# Design review: a nanobody against a DUF3574 protein

The starting design was a 116-residue nanobody (VHH) directed at a DUF3574 domain-containing protein from Fictibacillus macauensis ZFHKF-1. No binding measurements entered this review; every structure and effect was computed. Numbering runs sequentially along each chain, without an antibody scheme.

Target sequence: MGQFKTGVTQGFNFTTGTNYRITVGINDGDTNCQPIPTAQALAYIERVCSVTFPNGYTVLESVTGYTDRRTGRPYVQTSFVIIVLNTTEAEVLECVSLYSQRFNQRILVERTRVDYTYYK

Starting design: QVQLVESGGGLVQPRGSLRLSCAASGFTIDDYRISWYRQAPGKEREMVSTIYGFTDYTNYSDSVKGRFTISRDNAKNTVYLHMNSLKPEDTAVYYCNARNKYGNPWGQGTQVTVSS

The two are predicted to dock like this:
């Protein structure tokens, strides 16, 4: 009797991987003004992600507060958080290089070890 | 049908130059990340250079920076690799790759041989 109990040992089967979180503000780093409309900036961000991260990505619209390093003045900008699992550091570097060039802005990159699974 | 065809490979003397072409059919390069890779016998395939069909960004491996130039002609649906100052170490099969969320096609490769 007890050796074939159903459902008792079912659980998630996690895989260990690396998660990247990329935060892209769309103010110009020299003027601290937003030169590109938010919809156009998102379209560019998604276009780059779609060719750089074939295993998928998530983009969140967000607000980022920061201080101009040269003047000490505080600012608030629209930003996008890109979350990518199952990629390489080389692909992330390529992606952030494109965004740095497009938006003339420092890009925050965070790397985290995670356990993940896809529930069926 | 999606296809990439490399051409322009051959035998060249050291310090010589060669232009490789990668012609795409069945899709437009406008929406793709296009790269050249190379593979020498007994070695792993390595990235050489990358270009995007929709921006001016380009990237090069350290081993080819300053000697190779990647370019595109979207009207001809073609990507080029201009190779200058060639060295025996550049001897390899050169492959073209295109990638976006819908596909990741590869060409069959073109041989580049730099004689000593």
């Amino acid at each position: 009797m007890g050796q074939f109990k159903t459902g008792v040992t079912q659980g998630f089967n996690f895989t260990t991987g690396t998660n990247y979180r990329i935060t892209v503000g769309i103010n110009d780093g020299d003027t601290n003004c937003q030169p590109i409309p938010t919809a156009q900036a998102l379209a560019y961000i998604e276009r780059v992600c779609s060719v750089t991260f074939p295993n998928g990505y998530t983009v969140l619209e967000s607000v980022t507060g920061y201080t101009d390093r040269r003047t000490g003045r505080p600012y608030v900008q629209t930003s996008f958080v890109i979350i990518v699992l199952n990629t390489t550091e080389a692909e992330v570097l390529e992606c952030v290089s494109l965004y740095s060039q497009r938006f003339n802005q420092r890009i925050l990159v965070e790397r985290t070890r995670v356990d993940y699974t896809y529930y069926k | 049908q999606v296809q990439l065809v490399e051409s322009g490979g051959g035998l060249v003397q050291p310090r010589g130059s060669l232009r490789l072409s990668c012609a795409a059919s069945g899709f437009t390069i406008d929406d793709y990340r296009i790269s050249w890779y190379r593979q020498a016998p007994g070695k792993e395939r390595e990235m050489v250079s990358t270009i995007y069909g929709f921006t001016d960004y380009t990237n090069y491996s350290d081993s080819v920076k300053g000697r190779f130039t990647i370019s595109r002609d979207n009207a001809k649906n073609t990507v080029y690799l201009h190779m200058n100052s060639l060295k025996p170490e550049d001897t390899a099969v050169y492959y073209c790759n295109a990638r976006n969320k819908y596909g990741n096609p590869w060409g069959q490769g073109t041989q580049v041989t730099v004689s000593s």

The nanobody sat across two helical stretches of the target. In CDR1, Asp30 and Asp31 engaged target Arg47, while Arg33 reached target Val51 and Glu94. CDR2 laid Tyr52, Phe54 and Tyr57 over a surface that included target Val48, Val51 and Leu98. In CDR3, Arg99, Asn100 and Lys101 gathered around target Ser50 to Pro54, with Arg99 also pairing with target Glu91. This design was the first baseline, the design each variant had to beat.

## 1. F54L

Binder Phe54 packed against target Arg47, Val48 and Val51. The model indicated that F54L greatly weakened the interface. No reliable pose emerged. Leucine keeps the hydrophobic character but probably could not cover this patch as a flat ring did.

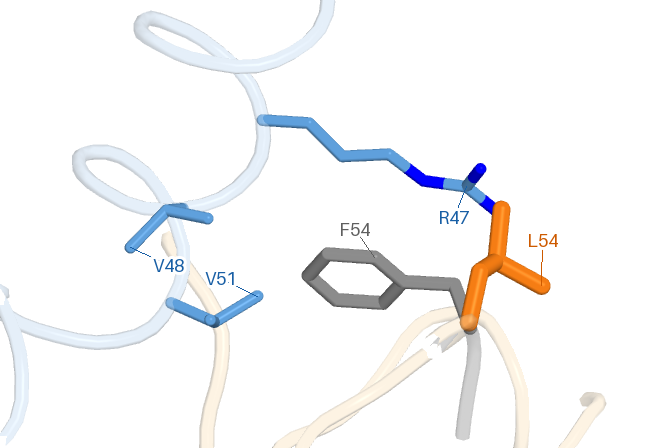
F54L laid onto the earlier pose near target Arg47, Val48 and Val51, with the old side chain gray, the new one orange and target residues blue. Only one of the repeated predictions is pictured each time, with dashes for its possible hydrogen bonds; the description keeps to bonds found in a majority of the models.

## 2. T50D

Binder Thr50, in CDR2, only grazed target Glu94. T50D was classed as reducing predicted affinity. The model could not place the variant with confidence, plausibly because the new carboxylate would be repelled by that of Glu94.

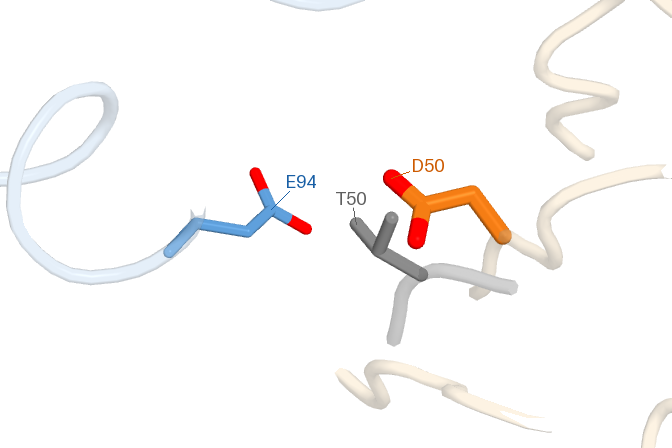
T50D beside target Glu94.

## 3. D30F+Y52W

Binder Asp30 made a backbone hydrogen bond to target Arg47. Binder Tyr52 packed on target Val51, Glu94 and Leu98 and hydrogen-bonded to Thr52 and Glu94. The binder bearing D30F+Y52W outperformed the baseline in the prediction and replaced it.

Phe30 lay against Arg47, while Trp52 gave up the Thr52 bond, kept the other contacts and reached target Val48. Binder Arg33 gained a salt bridge to target Glu91, although Arg33 and Phe54 left Val51 and binder Lys101 lost its backbone bond to target Ser50. Broader aromatic coverage may explain the gain, but this variant could not apportion the credit.

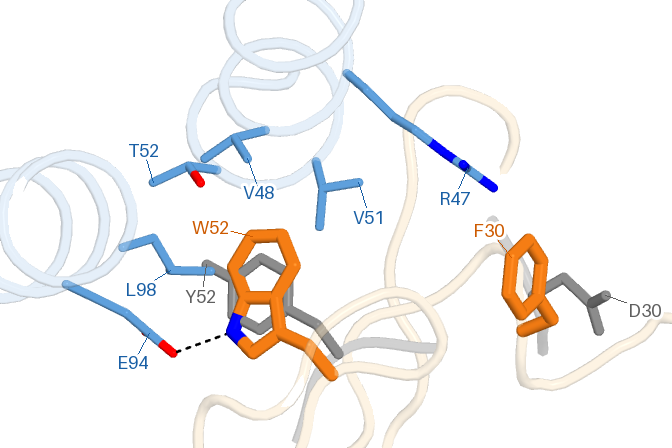
D30F+Y52W with target Arg47, Val48, Val51, Thr52, Glu94 and Leu98.

## 4. F54Q

Binder Phe54 now rested on target Arg47 and Val48. According to the model, F54Q severely weakened the interface. The variant had no dependable pose, perhaps because a polar amide was a poor cover for valine and the aliphatic stem of arginine.

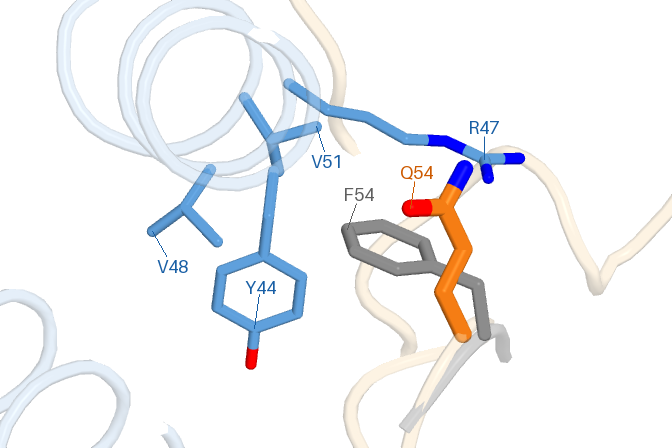
F54Q laid onto the earlier pose near target Tyr44, Arg47, Val48 and Val51.

## 5. F54W

The same binder ring, lying on target Arg47 and Val48, was enlarged to tryptophan. F54W was classed as strongly affinity-reducing in the prediction. Again the pose was uncertain. Aromaticity alone was evidently insufficient, and the site seemed to select for phenylalanine's size and shape.

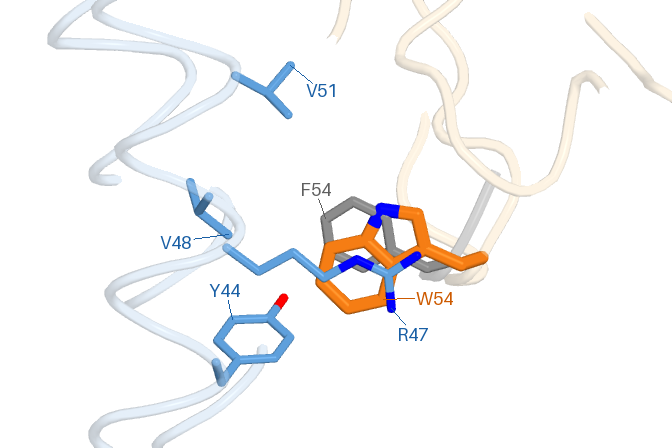
F54W with target Tyr44, Arg47, Val48 and Val51.

## 6. D56S

Binder Asp56, in CDR2, brushed target Gln101. The binder bearing D56S was predicted to perform much like the baseline, which stayed unchanged. Serine touched Gln101 just as lightly, suggesting that the charge at this peripheral position mattered little.

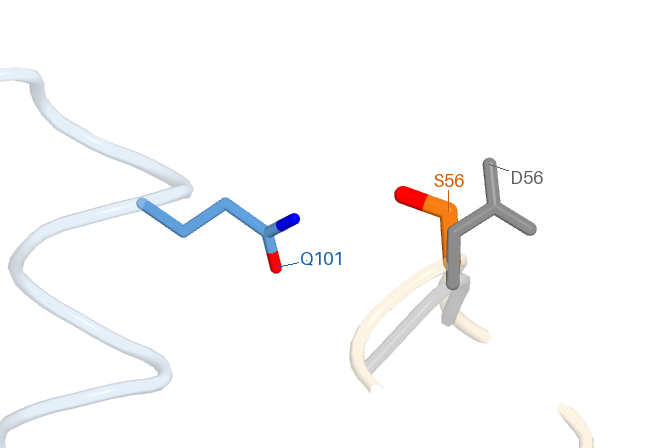
D56S beside target Gln101.

## 7. N100T

Binder Asn100 had only glancing contact with target Ser50 and Val51. In the model, N100T weakened the interface. Threonine made no persistent contact, and its neighbours suffered: binder Arg99 lost its hydrogen bond to the Val51 backbone, and binder Lys101 came off Ser50. Asparagine may have helped shape CDR3.

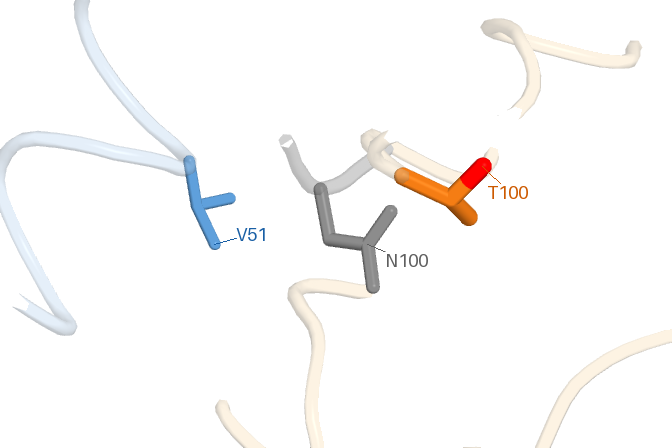
N100T near target Val51.

## 8. G103A

Binder Gly103, in CDR3, had no lasting contact with the target. G103A was classed as enhancing predicted affinity and joined D30F+Y52W in the baseline.

Alanine also stayed clear of the target, but the interface shifted. Binder Arg33 and Phe54 regained target Val51, and Phe54 reached target Tyr44. Meanwhile, Arg33 lost target Glu91, and binder Trp52 left target Val48 and Val51. These exchanges did not clearly explain the gain; alanine may have restricted a flexible loop.

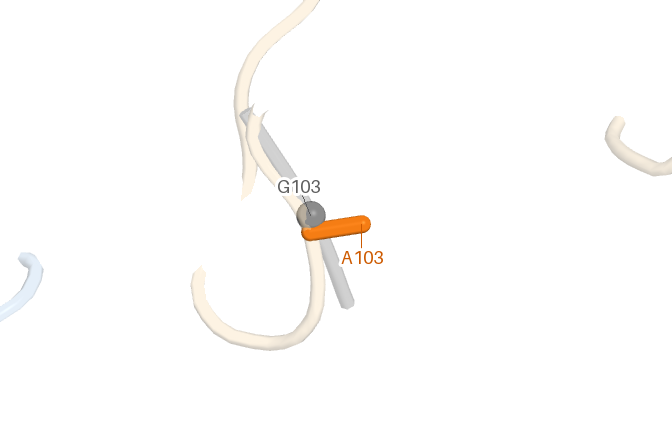
G103A, with no target residue close enough to be drawn.

## 9. W52T

Binder Trp52 lay against target Glu94 and Leu98. The binder bearing W52T fell far below the baseline in the prediction. No convincing pose was found. A short threonine probably left uncovered much of the surface that the indole had occupied.

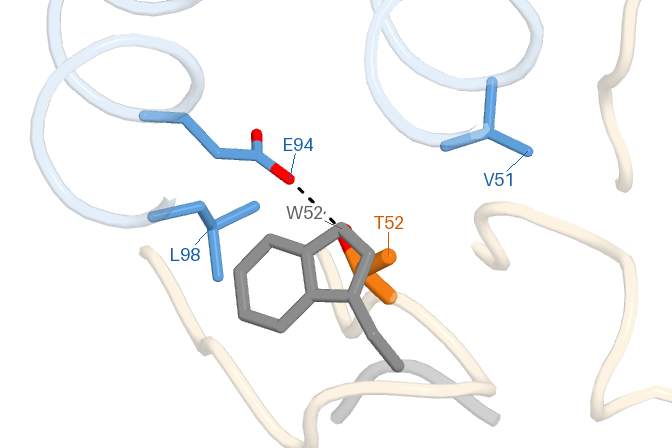
W52T with target Val51, Glu94 and Leu98.

## 10. W52Y

Binder Trp52, on target Glu94 and Leu98, was returned to its original tyrosine. The model indicated that W52Y greatly weakened the interface.

Tyrosine nevertheless packed on target Val51 and Leu98 and hydrogen-bonded to Thr52 and Glu94. Binder Thr55 gained Leu98, binder Arg99 gained target Pro54, and binder Tyr57 traded target Gln101 for Glu94. The contacts did not account for the drop, but the reversion isolated a preference for tryptophan in this background, possibly for its broader ring.

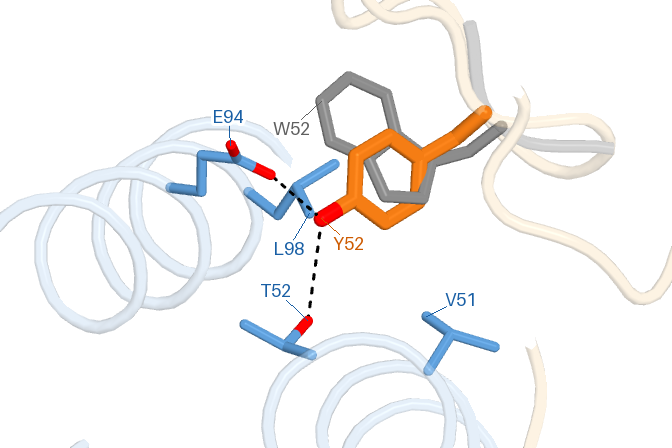
W52Y with target Val51, Thr52, Glu94 and Leu98.

## 11. F30L

Binder Phe30 packed against target Arg47. F30L was classed as sharply reducing predicted affinity. Leucine held Arg47 only through a backbone hydrogen bond, although binder Arg99 picked up target Pro54 and the Thr52 backbone. An aromatic face may have suited the arginine better, since it can stack against the positive charge.

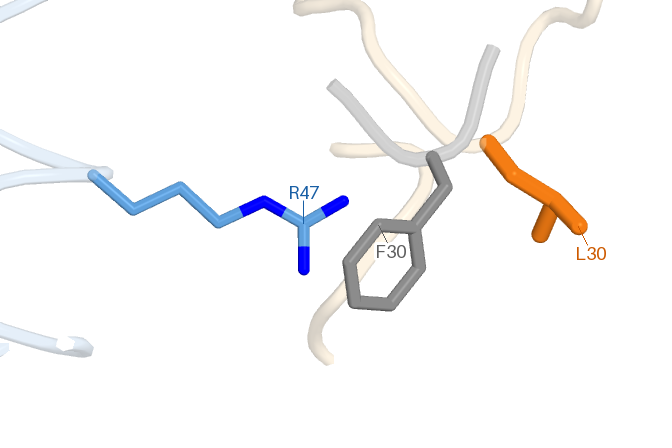
F30L beside target Arg47.

## 12. T55L+Y57T

Binder Thr55 touched target Tyr44, while binder Tyr57 spread over target Ser97, Leu98 and Gln101. The binder bearing T55L+Y57T was predicted to underperform the baseline by a wide margin.

Leu55 reached both Tyr44 and Leu98, but Thr57 retained only Leu98. Binder Phe54 lost Tyr44 and target Val48, while binder Arg99 gained target Pro54. Removing the tyrosine ring or displacing Phe54 could have been responsible, and the substitutions could not be judged separately.

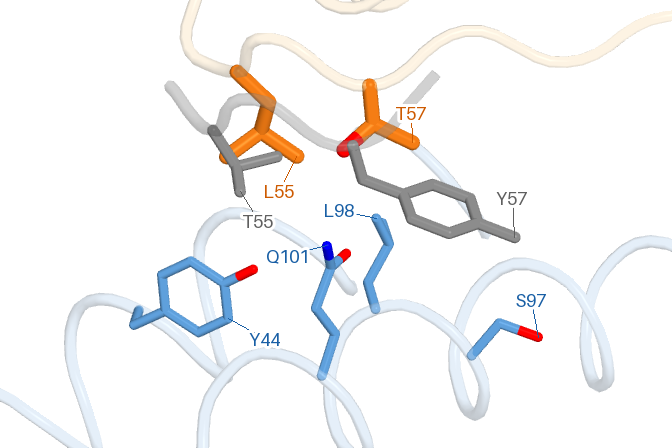
T55L+Y57T with target Tyr44, Ser97, Leu98 and Gln101.

## 13. N100D

In this baseline, binder Asn100 packed on target Val51. By the model's account, N100D weakened the interface.

Aspartate merely skimmed target Ser50 and Val51, and binder Lys101 lost a salt bridge to target Glu46. Binder Arg33 and Phe54 left Val51, while binder Trp52 regained Val48 and Val51 and Arg33 recovered target Glu91. With both threonine and the similarly sized aspartate faring worse, the neutral amide seemed to help position the loop.

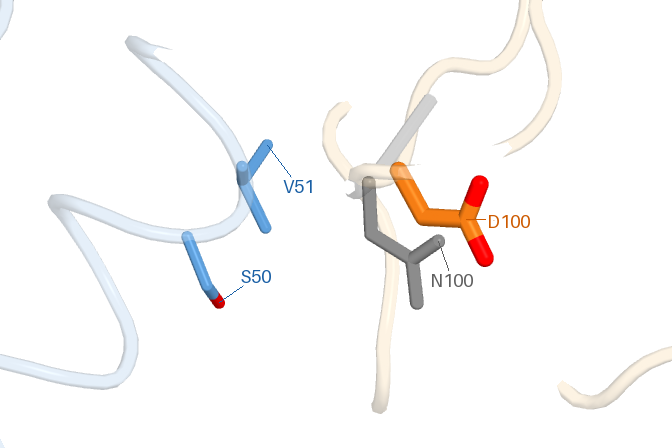
N100D near target Ser50 and Val51.

## 14. F54Q

Glutamine was tried again in the G103A background, where binder Phe54 contacted target Tyr44, Arg47, Val48 and Val51. F54Q was classed as strongly affinity-reducing in the prediction. As before, no trustworthy pose resulted, consistent with this patch needing a well-fitted nonpolar ring.

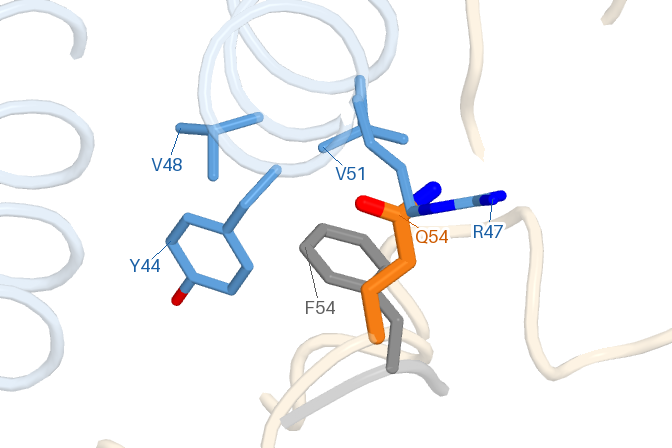
F54Q laid onto the earlier pose near target Tyr44, Arg47, Val48 and Val51.

## 15. T55R

Binder Thr55 rested against target Tyr44. The binder bearing T55R did far worse than the baseline in the model. Its placement was uncertain, so no new contacts could be assigned. A long, charged side chain may have been hard to accommodate beside binder Phe54.

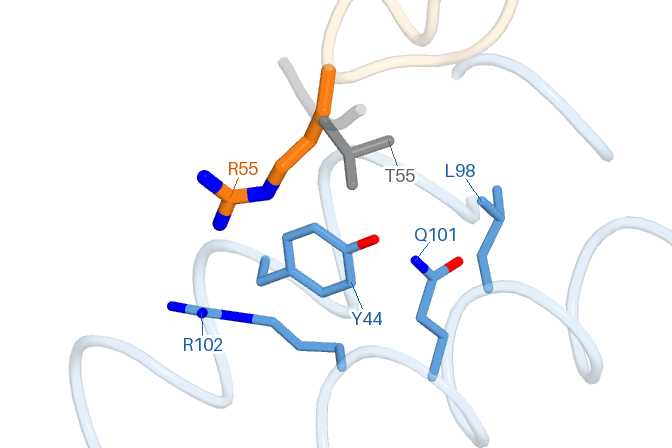
T55R with target Tyr44, Leu98, Gln101 and Arg102.

## 16. F30V+R99L

Binder Phe30 lay on target Arg47. Binder Arg99 hydrogen-bonded to the backbone of target Val51 and formed a salt bridge with target Glu91. The model indicated that F30V+R99L weakened the interface.

Val30 made only a backbone bond to Arg47, and Leu99 packed on target Pro54 in place of arginine's polar contacts. Either loss could have contributed. The decline was milder than with F30L alone, which the contacts did not explain.

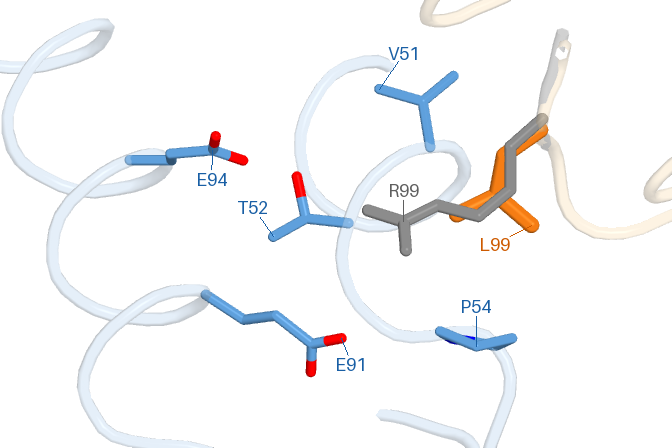
R99L from the F30V+R99L variant, with target Val51, Thr52, Pro54, Glu91 and Glu94.

## 17. K101P

Binder Lys101 formed a salt bridge with target Glu46, packed on target Ser50 and shared a backbone hydrogen bond with it. K101P was classed as enhancing predicted affinity and was carried into the baseline.

Proline gave up those contacts and packed on target Pro54. Binder Arg33 gained target Glu91 and a bond to the Val51 backbone, a bond that binder Arg99 lost. Binder Trp52 regained target Val48, while binder Phe30 and Phe54 left target Arg47 and Tyr44, respectively. A stiffer CDR3 and a nonpolar contact with Pro54 may have outweighed the losses.

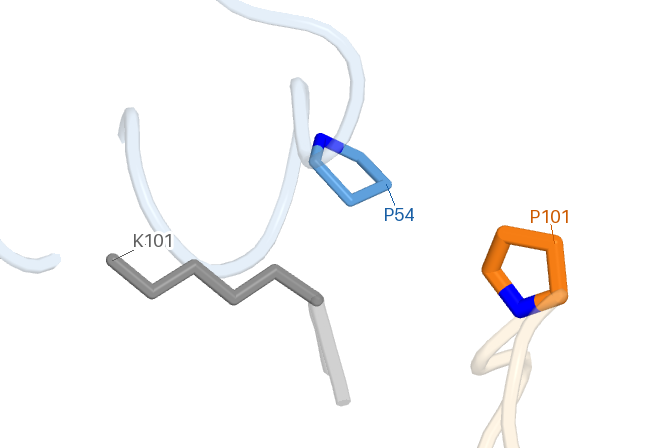
K101P near target Pro54, with the old binder laid onto the new pose.

## 18. Y57K

Binder Tyr57 now covered target Glu94, Ser97 and Leu98. The binder bearing Y57K was predicted to fall well short of the baseline. No credible pose formed. Lysine could in principle pair with Glu94, but its thin, flexible chain probably could not replace the ring's packing.

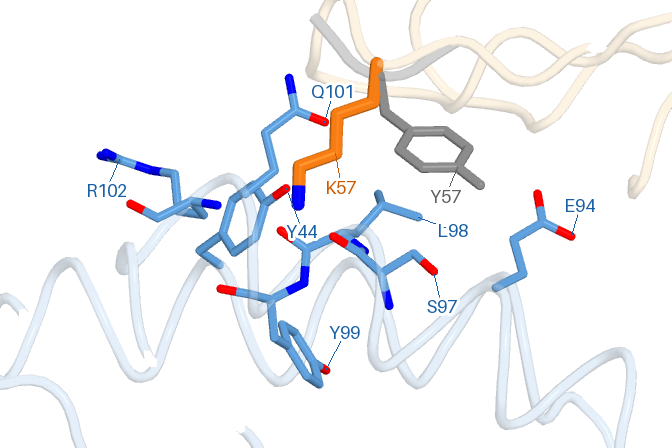
Y57K laid onto the earlier pose near target residues including Glu94, Ser97, Leu98 and Gln101.

## 19. Y57S

Binder Tyr57, on target Glu94, Ser97 and Leu98, was shortened to serine. In the model, Y57S severely weakened the interface. This variant also lacked a reliable pose. Serine retained a hydroxyl, so the results at this position pointed to the ring as the likely requirement.

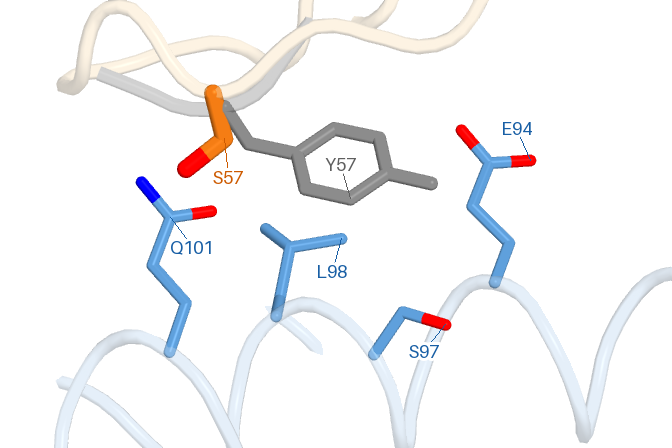
Y57S laid onto the earlier pose near target Glu94, Ser97, Leu98 and Gln101.

## What the predictions favored

The best design carried D30F+Y52W+G103A+K101P. It was predicted to be far better than the start, although confidence in its interface was only moderate.

Final design: QVQLVESGGGLVQPRGSLRLSCAASGFTIFDYRISWYRQAPGKEREMVSTIWGFTDYTNYSDSVKGRFTISRDNAKNTVYLHMNSLKPEDTAVYYCNARNPYANPWGQGTQVTVSS

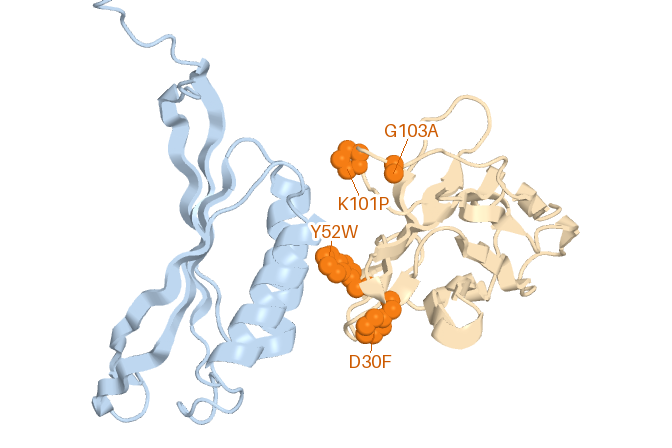
The final complex, with the target pale blue, the binder pale orange and side chains that differ from the start as orange spheres.

The predictions favored aromatic CDR2 side chains across the target helices. Binder Trp52 covered target Val48, Val51, Glu94 and Leu98 and hydrogen-bonded to Glu94. Binder Phe54 lay on target Arg47 and Val48, and binder Tyr57 on Glu94, Ser97 and Leu98. Between them, the small binder Thr55 packed on and hydrogen-bonded to target Tyr44, while position 56 tolerated serine.

Complementary charges flanked this core: binder Asp31 paired with target Arg47, and binder Arg33 and Arg99 with target Glu91 and Glu94, though none was tested alone. Phenylalanine beat leucine at binder position 30, even though its Arg47 contact later disappeared. In CDR3, the model preferred Asn100 and the less flexible Pro101 and Ala103. Binder Pro101 and Tyr102 lay against target Pro54, and Tyr102 hydrogen-bonded to target Asn55.

The predictions argued against shrinking binder Trp52, resizing Phe54 or making it polar, and removing the Tyr57 ring. They also disfavored arginine at binder position 55, threonine or aspartate at 100, and an acid at 50, next to target Glu94.